# Swapping residues in a nanobody against a Chloroflexota cupin

The target was a cupin from Chloroflexota, possibly a single domain of the protein.

Target sequence: MPLPNRTITVRRWTYPTPPSATSINRLMADEGMRPFTWQNNPNRMFNVRSHGYDKVLWVVSGTLELIAPDENRVYVLRSGDRADIPAGVRHGIKVSQAGVTCYEASQSGKLARR

Starting nanobody, numbered sequentially along the chain: EVQLQASGGGFVQPGGSLRLSCAASGATSGIYYMGWFRQAPGKEREFVSAIDTSDGGTHYYADSVKGRFTISRDNSKNTVYLQMNSLRAEDTATYYCAWGRDGPYEEVMDYWGQGTQVTVSS

A model of the two together, with the target as the first chain:
Amino acid sequence: MPLPNRTITVRRWTYPTPPSATSINRLMADEGMRPFTWQNNPNRMFNVRSHGYDKVLWVVSGTLELIAPDENRVYVLRSGDRADIPAGVRHGIKVSQAGVTCYEASQSGKLARR
Amino acid sequence: EVQLQASGGGFVQPGGSLRLSCAASGATSGIYYMGWFRQAPGKEREFVSAIDTSDGGTHYYADSVKGRFTISRDNSKNTVYLQMNSLRAEDTATYYCAWGRDGPYEEVMDYWGQGTQVTVSS
């Protein structure tokens, strides 16, 4: 049974109001993040890769599958769902049939400084 | 070694448009993130837009420019473009292009161009 400090954490939307671009952007900014947005067409697939930084991915609308091969898992993220992907963790993305719009950011203060 | 040349800046009235270009020369294999950052006097450099070409062209935008700016790439060339529409005074800055292997964040970009000045004023 793996016990990695390097697994993906998924958080579901728990607020009483529906998730929105404005509320998600505000929440990310409150944590010191500087998010940018992206969207992709239905069924777009992204190769498994990792990065040298911690990544936060927050779905605004639509749905994606976050593929975590080292955990042998697939997470389904819908509007309001957030994934924290630690540096070095391999992940892939498949955009589901609804398409997706996301905010993405690195965790503040821990990017390579050189 | 990769060298980047940014061009297309200029003076424009509010509501106007400009198109920036960033041409790369040198060995570009393995460099999949191409983006634009800007710095106004007295402010920190900030993210504007980027493209991730490794997965067919995901486009990233800062909220402040989404819907007004469009990033694009010529697949046959080592050139990325930023179409800037509906320009506002707050878009006044030196614009820098950057290319990187690992992500679109300022701290992980590997190569930087010289800036091109954009001035939006009536």

All structures and binding effects described here were predicted, and none were measured.

## CDR3 and the target's loop residues

Round 1 combined D52Y and D102F in the binder. D52, in CDR2, had formed a salt bridge with the target's R49. D102, in CDR3, had rested against the target's H51 and Y53, hydrogen-bonding to both through its backbone and also to the backbone of G52. The variant was predicted to bind far more weakly than the starting design. The model could not place it reliably. Trading two small acids for aromatic rings probably cost polar contacts, though neither swap could be blamed alone.

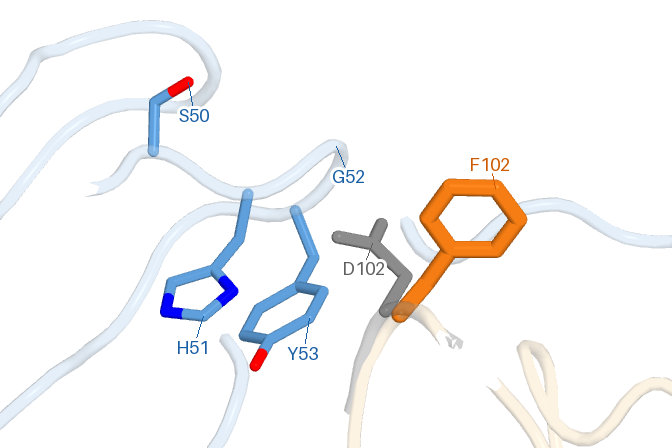
D102F is laid onto the earlier pose, with the old side chain gray, the new one orange and target residues S50, H51, G52 and Y53 blue. Throughout, dashed lines are the polar contacts of just the one model drawn; the text counts only contacts that most of the models share.

Round 2 tried G103D, at a CDR3 glycine that only grazed the target's Y53. By the model, this design was much less likely to bind. No dependable pose emerged. Glycine allows backbone angles and close approaches that other residues resist, so aspartate may have distorted the loop.

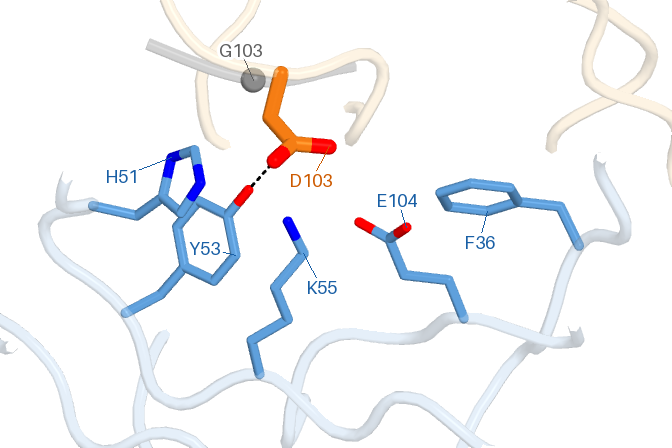
G103D is shown with target residues F36, H51, Y53, K55 and E104.

Round 3 paired G100S and E107D in CDR3. G100 had made no lasting contact with the target, while E107 had leaned on the target's L111. The result was a far poorer predicted binder, with no clear position on the target. The shorter acid may have lost reach, or serine may have altered the loop's shape.

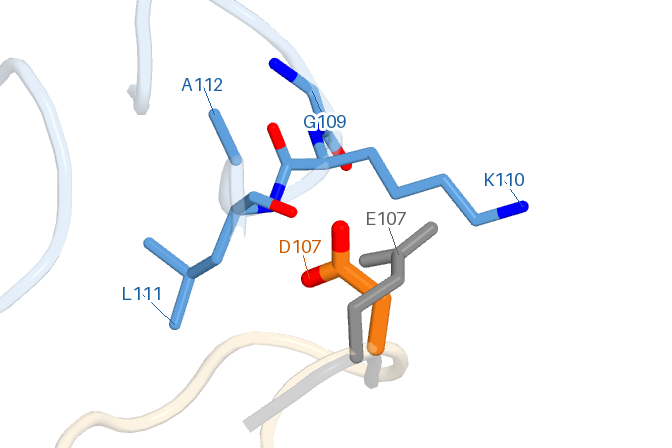
E107D appears beside target residues G109, K110, L111 and A112.

Round 4 made the CDR3 swap Y105P. The tyrosine had lain against the target's F36, Y53, A105 and S106, with hydrogen bonds to E104 and the backbone of S106. This variant was predicted to bind far more tightly and became the best design so far, so later rounds built on it.

Proline still touched the target's F36, Y53 and S106 but gave up the tyrosine's hydrogen bonds. Elsewhere, binder D55 lost contact with target F46, and binder D102 lost its backbone hydrogen bond to target Y53. The contacts therefore did not explain the gain. Proline restricts the backbone, and next to the binder's P104 it may have held CDR3 in a shape suited to this aromatic surface.

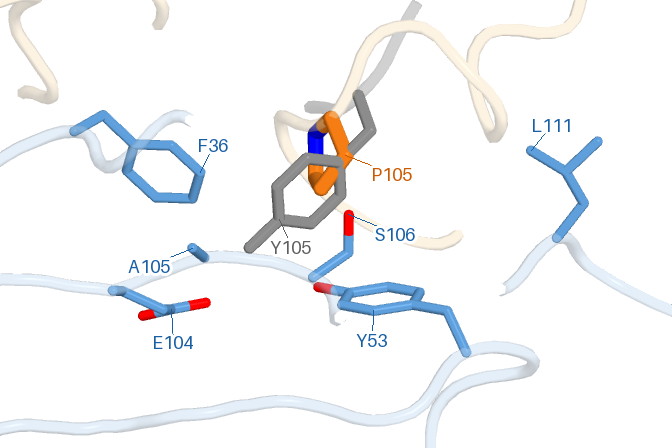
Y105P is shown among target residues F36, Y53, E104, A105, S106 and L111.

## CDR1 and CDR2 near the target's arginines

Round 5 introduced Y33E in CDR1 and T58K in CDR2. Y33 had hydrogen-bonded to the target's R49, and T58 had touched the target's W38 while hydrogen-bonding to N40. Predicted binding was much weaker than for the best design so far. The pose was uncertain, so nothing showed that glutamate had paired with R49. It may have fallen short of tyrosine's reach, or lysine may have fitted poorly in threonine's place.

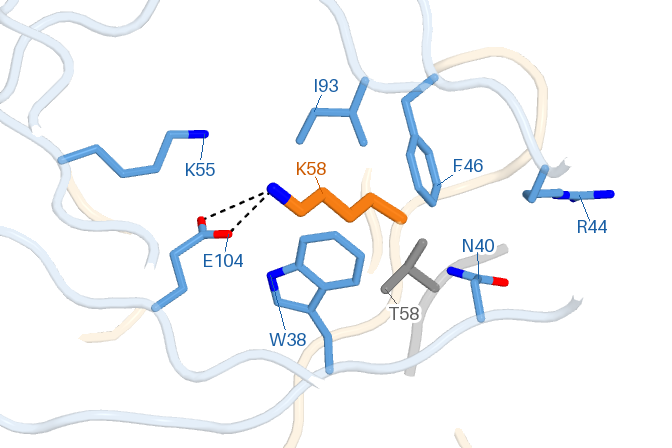
T58K is drawn with nearby target residues, including W38, N40, R44 and F46.

Round 6 tested G56H, where the CDR2 glycine had just brushed the target's R44. The model rated the variant far less likely to bind and gave it no trustworthy placement. As at binder position 103, the glycine probably mattered more for loop shape or clearance than for direct contact.

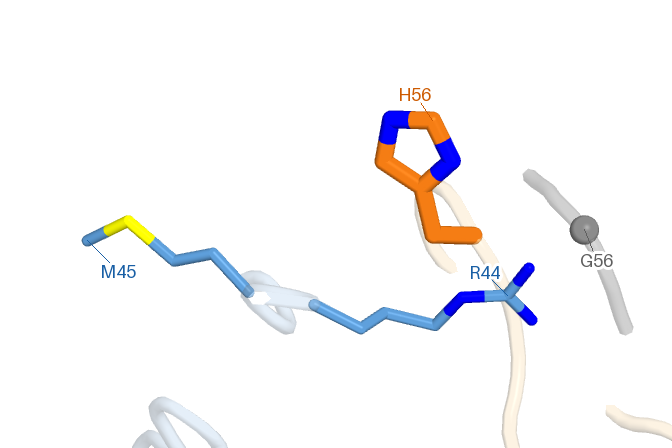
G56H appears next to target residues R44 and M45.

## CDR2 and CDR3 around the target's R49, Y53 and S106

Round 7 joined D52L with E107V. In the best design so far, D52 only skimmed the target's R49, and E107 hydrogen-bonded to the target's S106. The pair made a much poorer predicted binder, whose contacts could not be assigned. Both swaps replaced an acid with a hydrocarbon side chain, which may have removed hydrogen bonding and weakened attraction to an arginine-rich site.

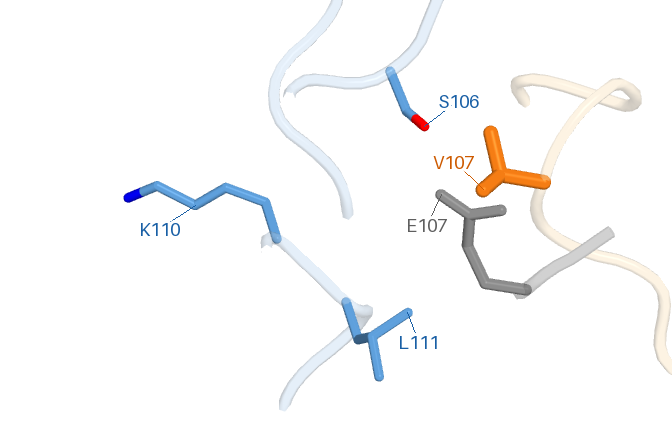
E107V is overlaid on the earlier pose near target residues S106, K110 and L111.

Round 8 brought together D102Y and E107A. D102 had sat against the target's H51 and Y53, with hydrogen bonds to H51 and G52, while E107 had its bond to the target's S106. The variant was predicted to bind far more weakly. No convincing complex formed in the model. Tyrosine may have crowded the target's loop, and alanine's side chain could not hydrogen-bond, but the two effects were not separated.

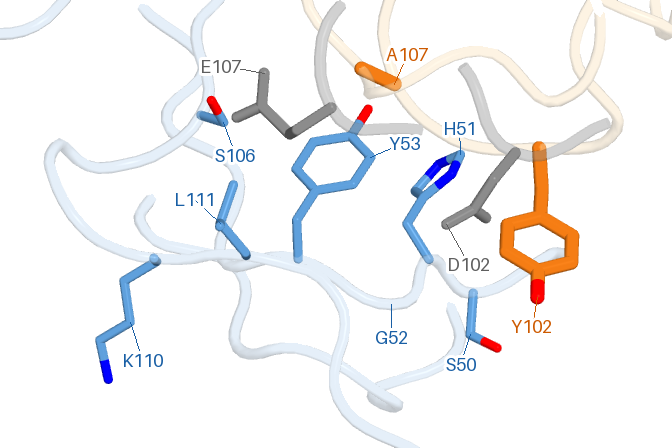
D102Y and E107A are laid onto the earlier pose, with target residues including H51, Y53, S106 and L111.

Round 9 combined D102L, at the same contact with the target's H51 to Y53, and P105K, where proline had met the target's F36, Y53 and S106. Binding was much less likely by the model, which found no reliable arrangement. Losing the aspartate, trading a rigid ring for a flexible charged chain, or both could have been responsible.

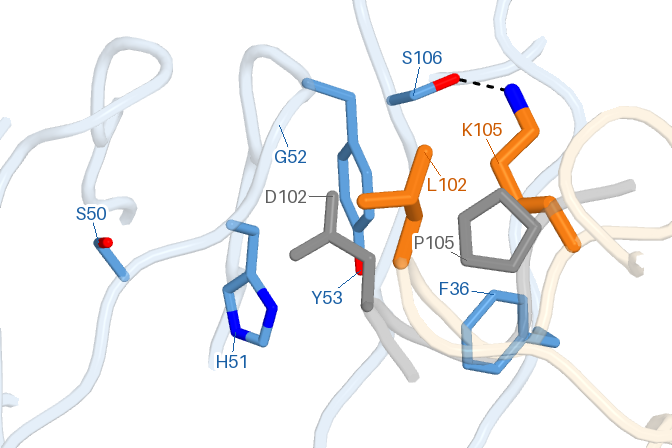
D102L and P105K are shown with target residues F36, S50, H51, G52, Y53 and S106.

## The binder's loops near the target's F36, R44 and H51

Round 10 tried G57K in CDR2 with P104W in CDR3. G57 had lightly touched the target's R44, and P104 had rested on the target's F36. This was a far poorer predicted binder, and its pose remained unresolved. Lysine could have been repelled by the arginine, while tryptophan could have overfilled the proline's space.

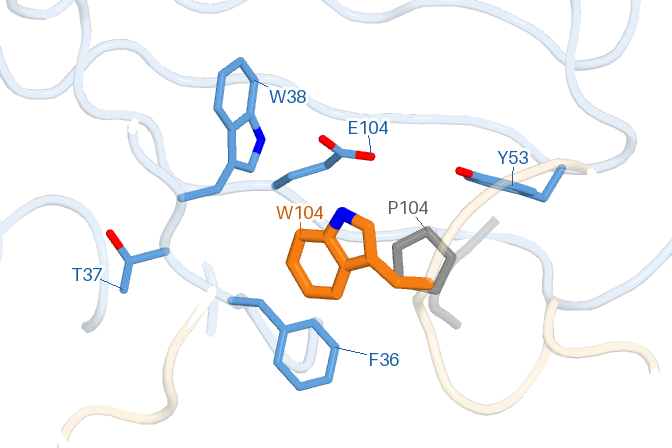
P104W is drawn among target residues F36, T37, W38, Y53 and E104.

Round 11 paired P104W, again at the contact with target F36, with D55E in CDR2. The backbone of D55 had hydrogen-bonded to the target's R44. The model predicted much weaker binding and offered no firm pose. Since D55E kept the charge and need not have disturbed a backbone bond, tryptophan was the likelier cause, although it was never tested alone.

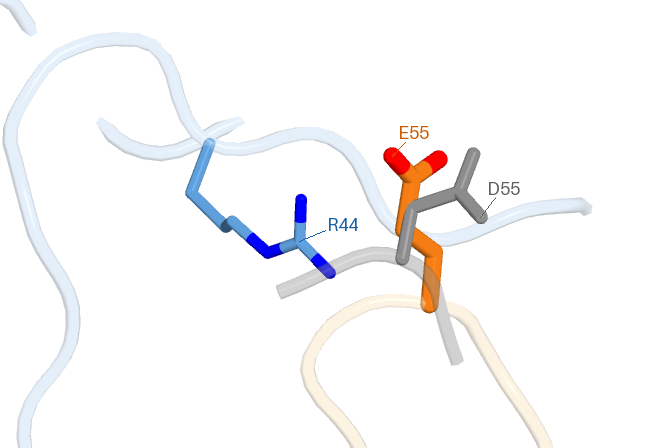
D55E is shown beside target residue R44.

Round 12 made the single swap D102Q, at the aspartate lying along the target's H51, G52 and Y53. The variant was far less likely to bind, according to the model, and could not be positioned with confidence. Glutamine is polar but longer and neutral, which suggested that this site needed aspartate's charge, its length or both.

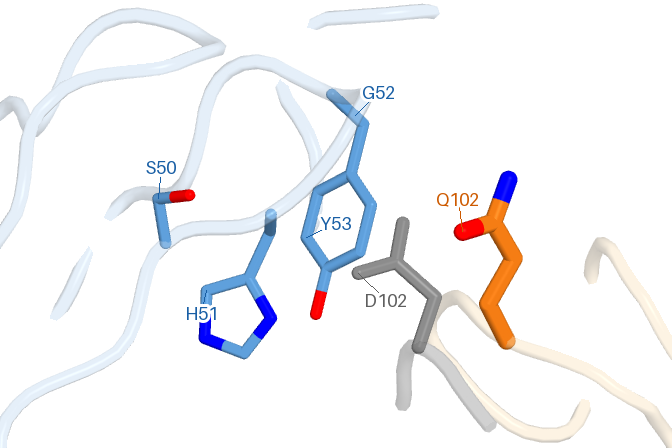
D102Q appears with target residues S50, H51, G52 and Y53.

Round 13 tested G57Q, at the glycine in glancing contact with the target's R44. It was predicted to bind much more weakly. The glutamine made no persistent contact with the target, so the contacts said little about the size of the loss. A long side chain may have disturbed the CDR2 loop while adding nothing in return.

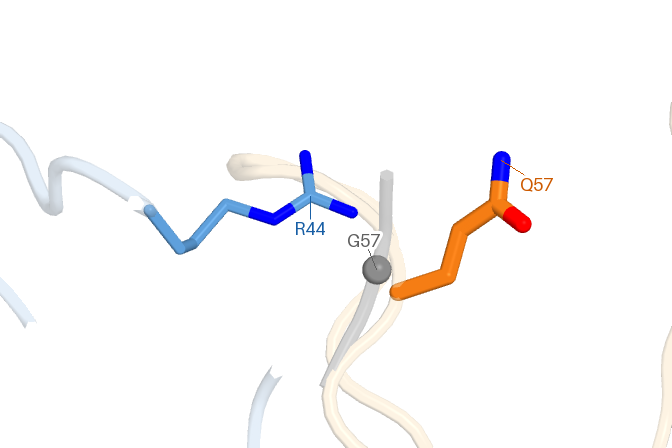
G57Q is drawn near target residue R44.

Round 14 tried D102G, removing the side chain beside the target's H51 and Y53. The design was a far poorer predicted binder and lacked a settled pose. Excess bulk could not explain this result. Together with D102Q, it pointed to a need for aspartate itself, perhaps as a short, negatively charged anchor.

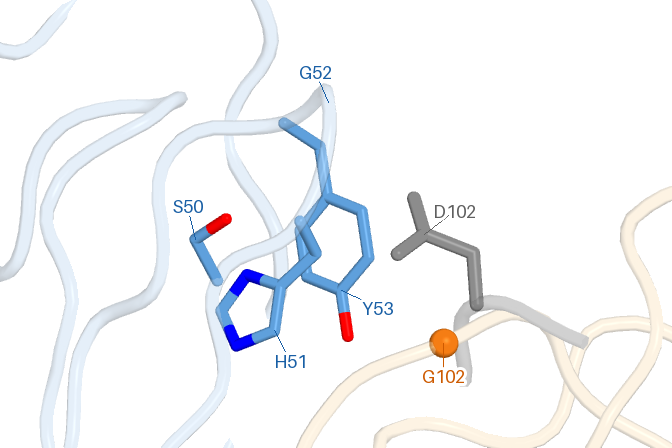
D102G is shown with target residues S50, H51, G52 and Y53.

## CDR2 along the target's W38, N40 and R44

Round 15 introduced T58R, where threonine had contacted the target's W38 and hydrogen-bonded to N40. By the model, binding became much less likely, and no new contacts could be trusted. Arginine can stack on tryptophan, but here its length and its positive charge near the target's R44 probably suited the site less than a compact hydroxyl side chain did.

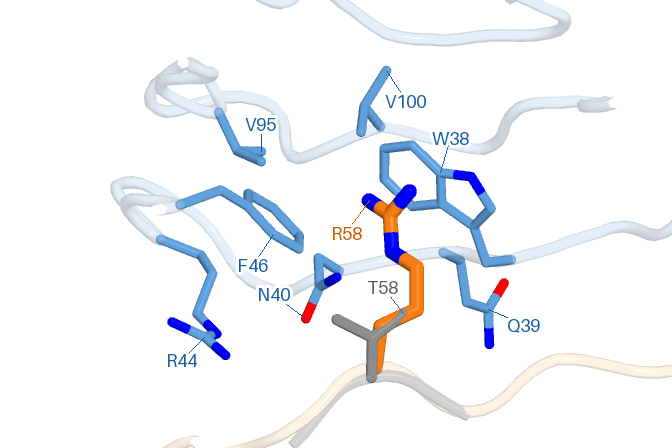
T58R is overlaid on the earlier pose among target residues including W38, N40, R44 and F46.

Round 16 combined D55E, at the backbone bond to target R44, with T58K, at the contact with target W38 and N40. The variant was predicted to bind far more weakly, with no well-defined complex. Lysine was the likelier culprit, since it resembles the arginine that had been harmful on its own.

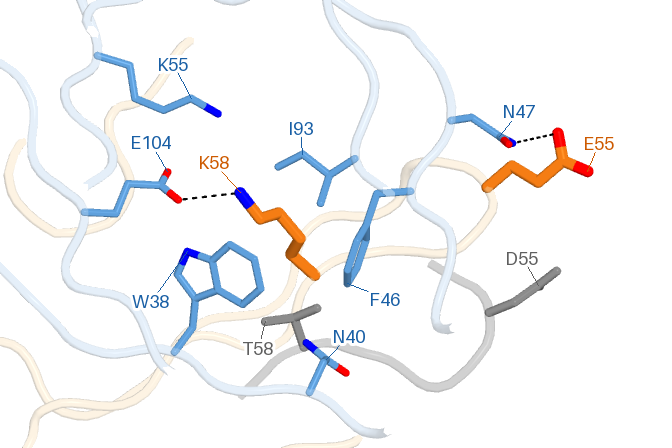
T58K and D55E are drawn with target residues including W38, N40, F46 and N47.

Round 17 combined D55E with G57S. D55 had bonded to the target's R44 through its backbone, and G57 had grazed the same residue. The variant was predicted to bind more tightly and became the best design so far. E55 kept the backbone bond and S57 still only brushed R44, so these contacts did not explain the gain, and neither swap could take sole credit. Serine may have been small enough to fit where longer side chains had not, and the pair may have subtly adjusted CDR2.

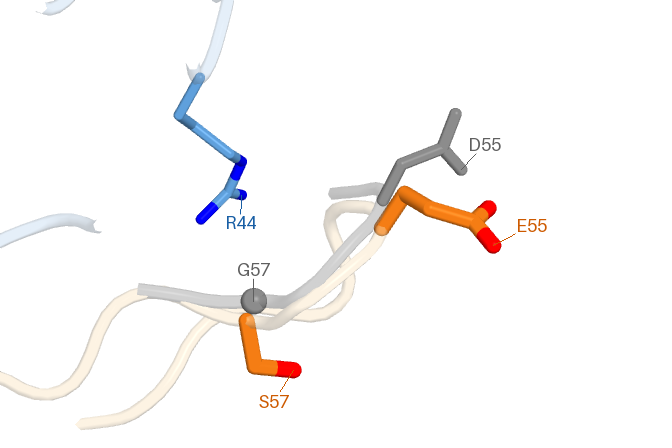
D55E and G57S are shown beside target residue R44.

## The whole interface

The best design overall carried D55E, G57S and Y105P. It was a far better predicted binder than the starting nanobody, and its interface was modelled with confidence.

Final sequence: EVQLQASGGGFVQPGGSLRLSCAASGATSGIYYMGWFRQAPGKEREFVSAIDTSEGSTHYYADSVKGRFTISRDNSKNTVYLQMNSLRAEDTATYYCAWGRDGPPEEVMDYWGQGTQVTVSS

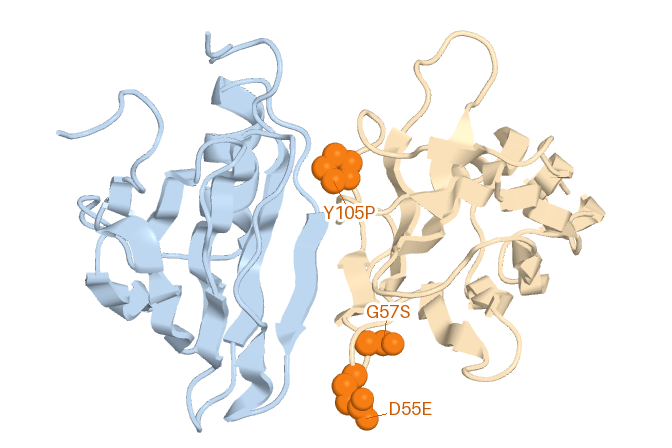
The final complex is shown with the target pale blue, the binder pale orange and the side chains from D55E, G57S and Y105P as orange spheres.

The predictions favored a binder that covered the target's aromatic surface with both framework and CDR3. Binder F47, Y60, P104 and P105 gathered around target F36, with Y60 also meeting target W38, and P105 and V108 meeting target Y53. The framework, which was never varied, also supplied polar contacts: binder Y61 paired backbones with target T37, binder D63 hydrogen-bonded to target N25 and Y103, and binder E44 formed a salt bridge with target R34.

In CDR3, the model preferred aspartate at 102, which in the final complex formed a salt bridge with target R49, followed by glycine at 103 and compact, rigid prolines at 104 and 105. Glutamate at 107 hydrogen-bonded to target S106, though the evidence for positions 104 and 107 came only from paired swaps. In CDR2, it favored S54 and an acidic residue at 55 beside target R44, glycine at 56, a small residue at 57, and threonine at 58 against target W38 and N40.

The predictions argued against replacing the binder's D102, adding bulk at its loop glycines, or placing long, positively charged side chains in CDR2 near the target's arginines.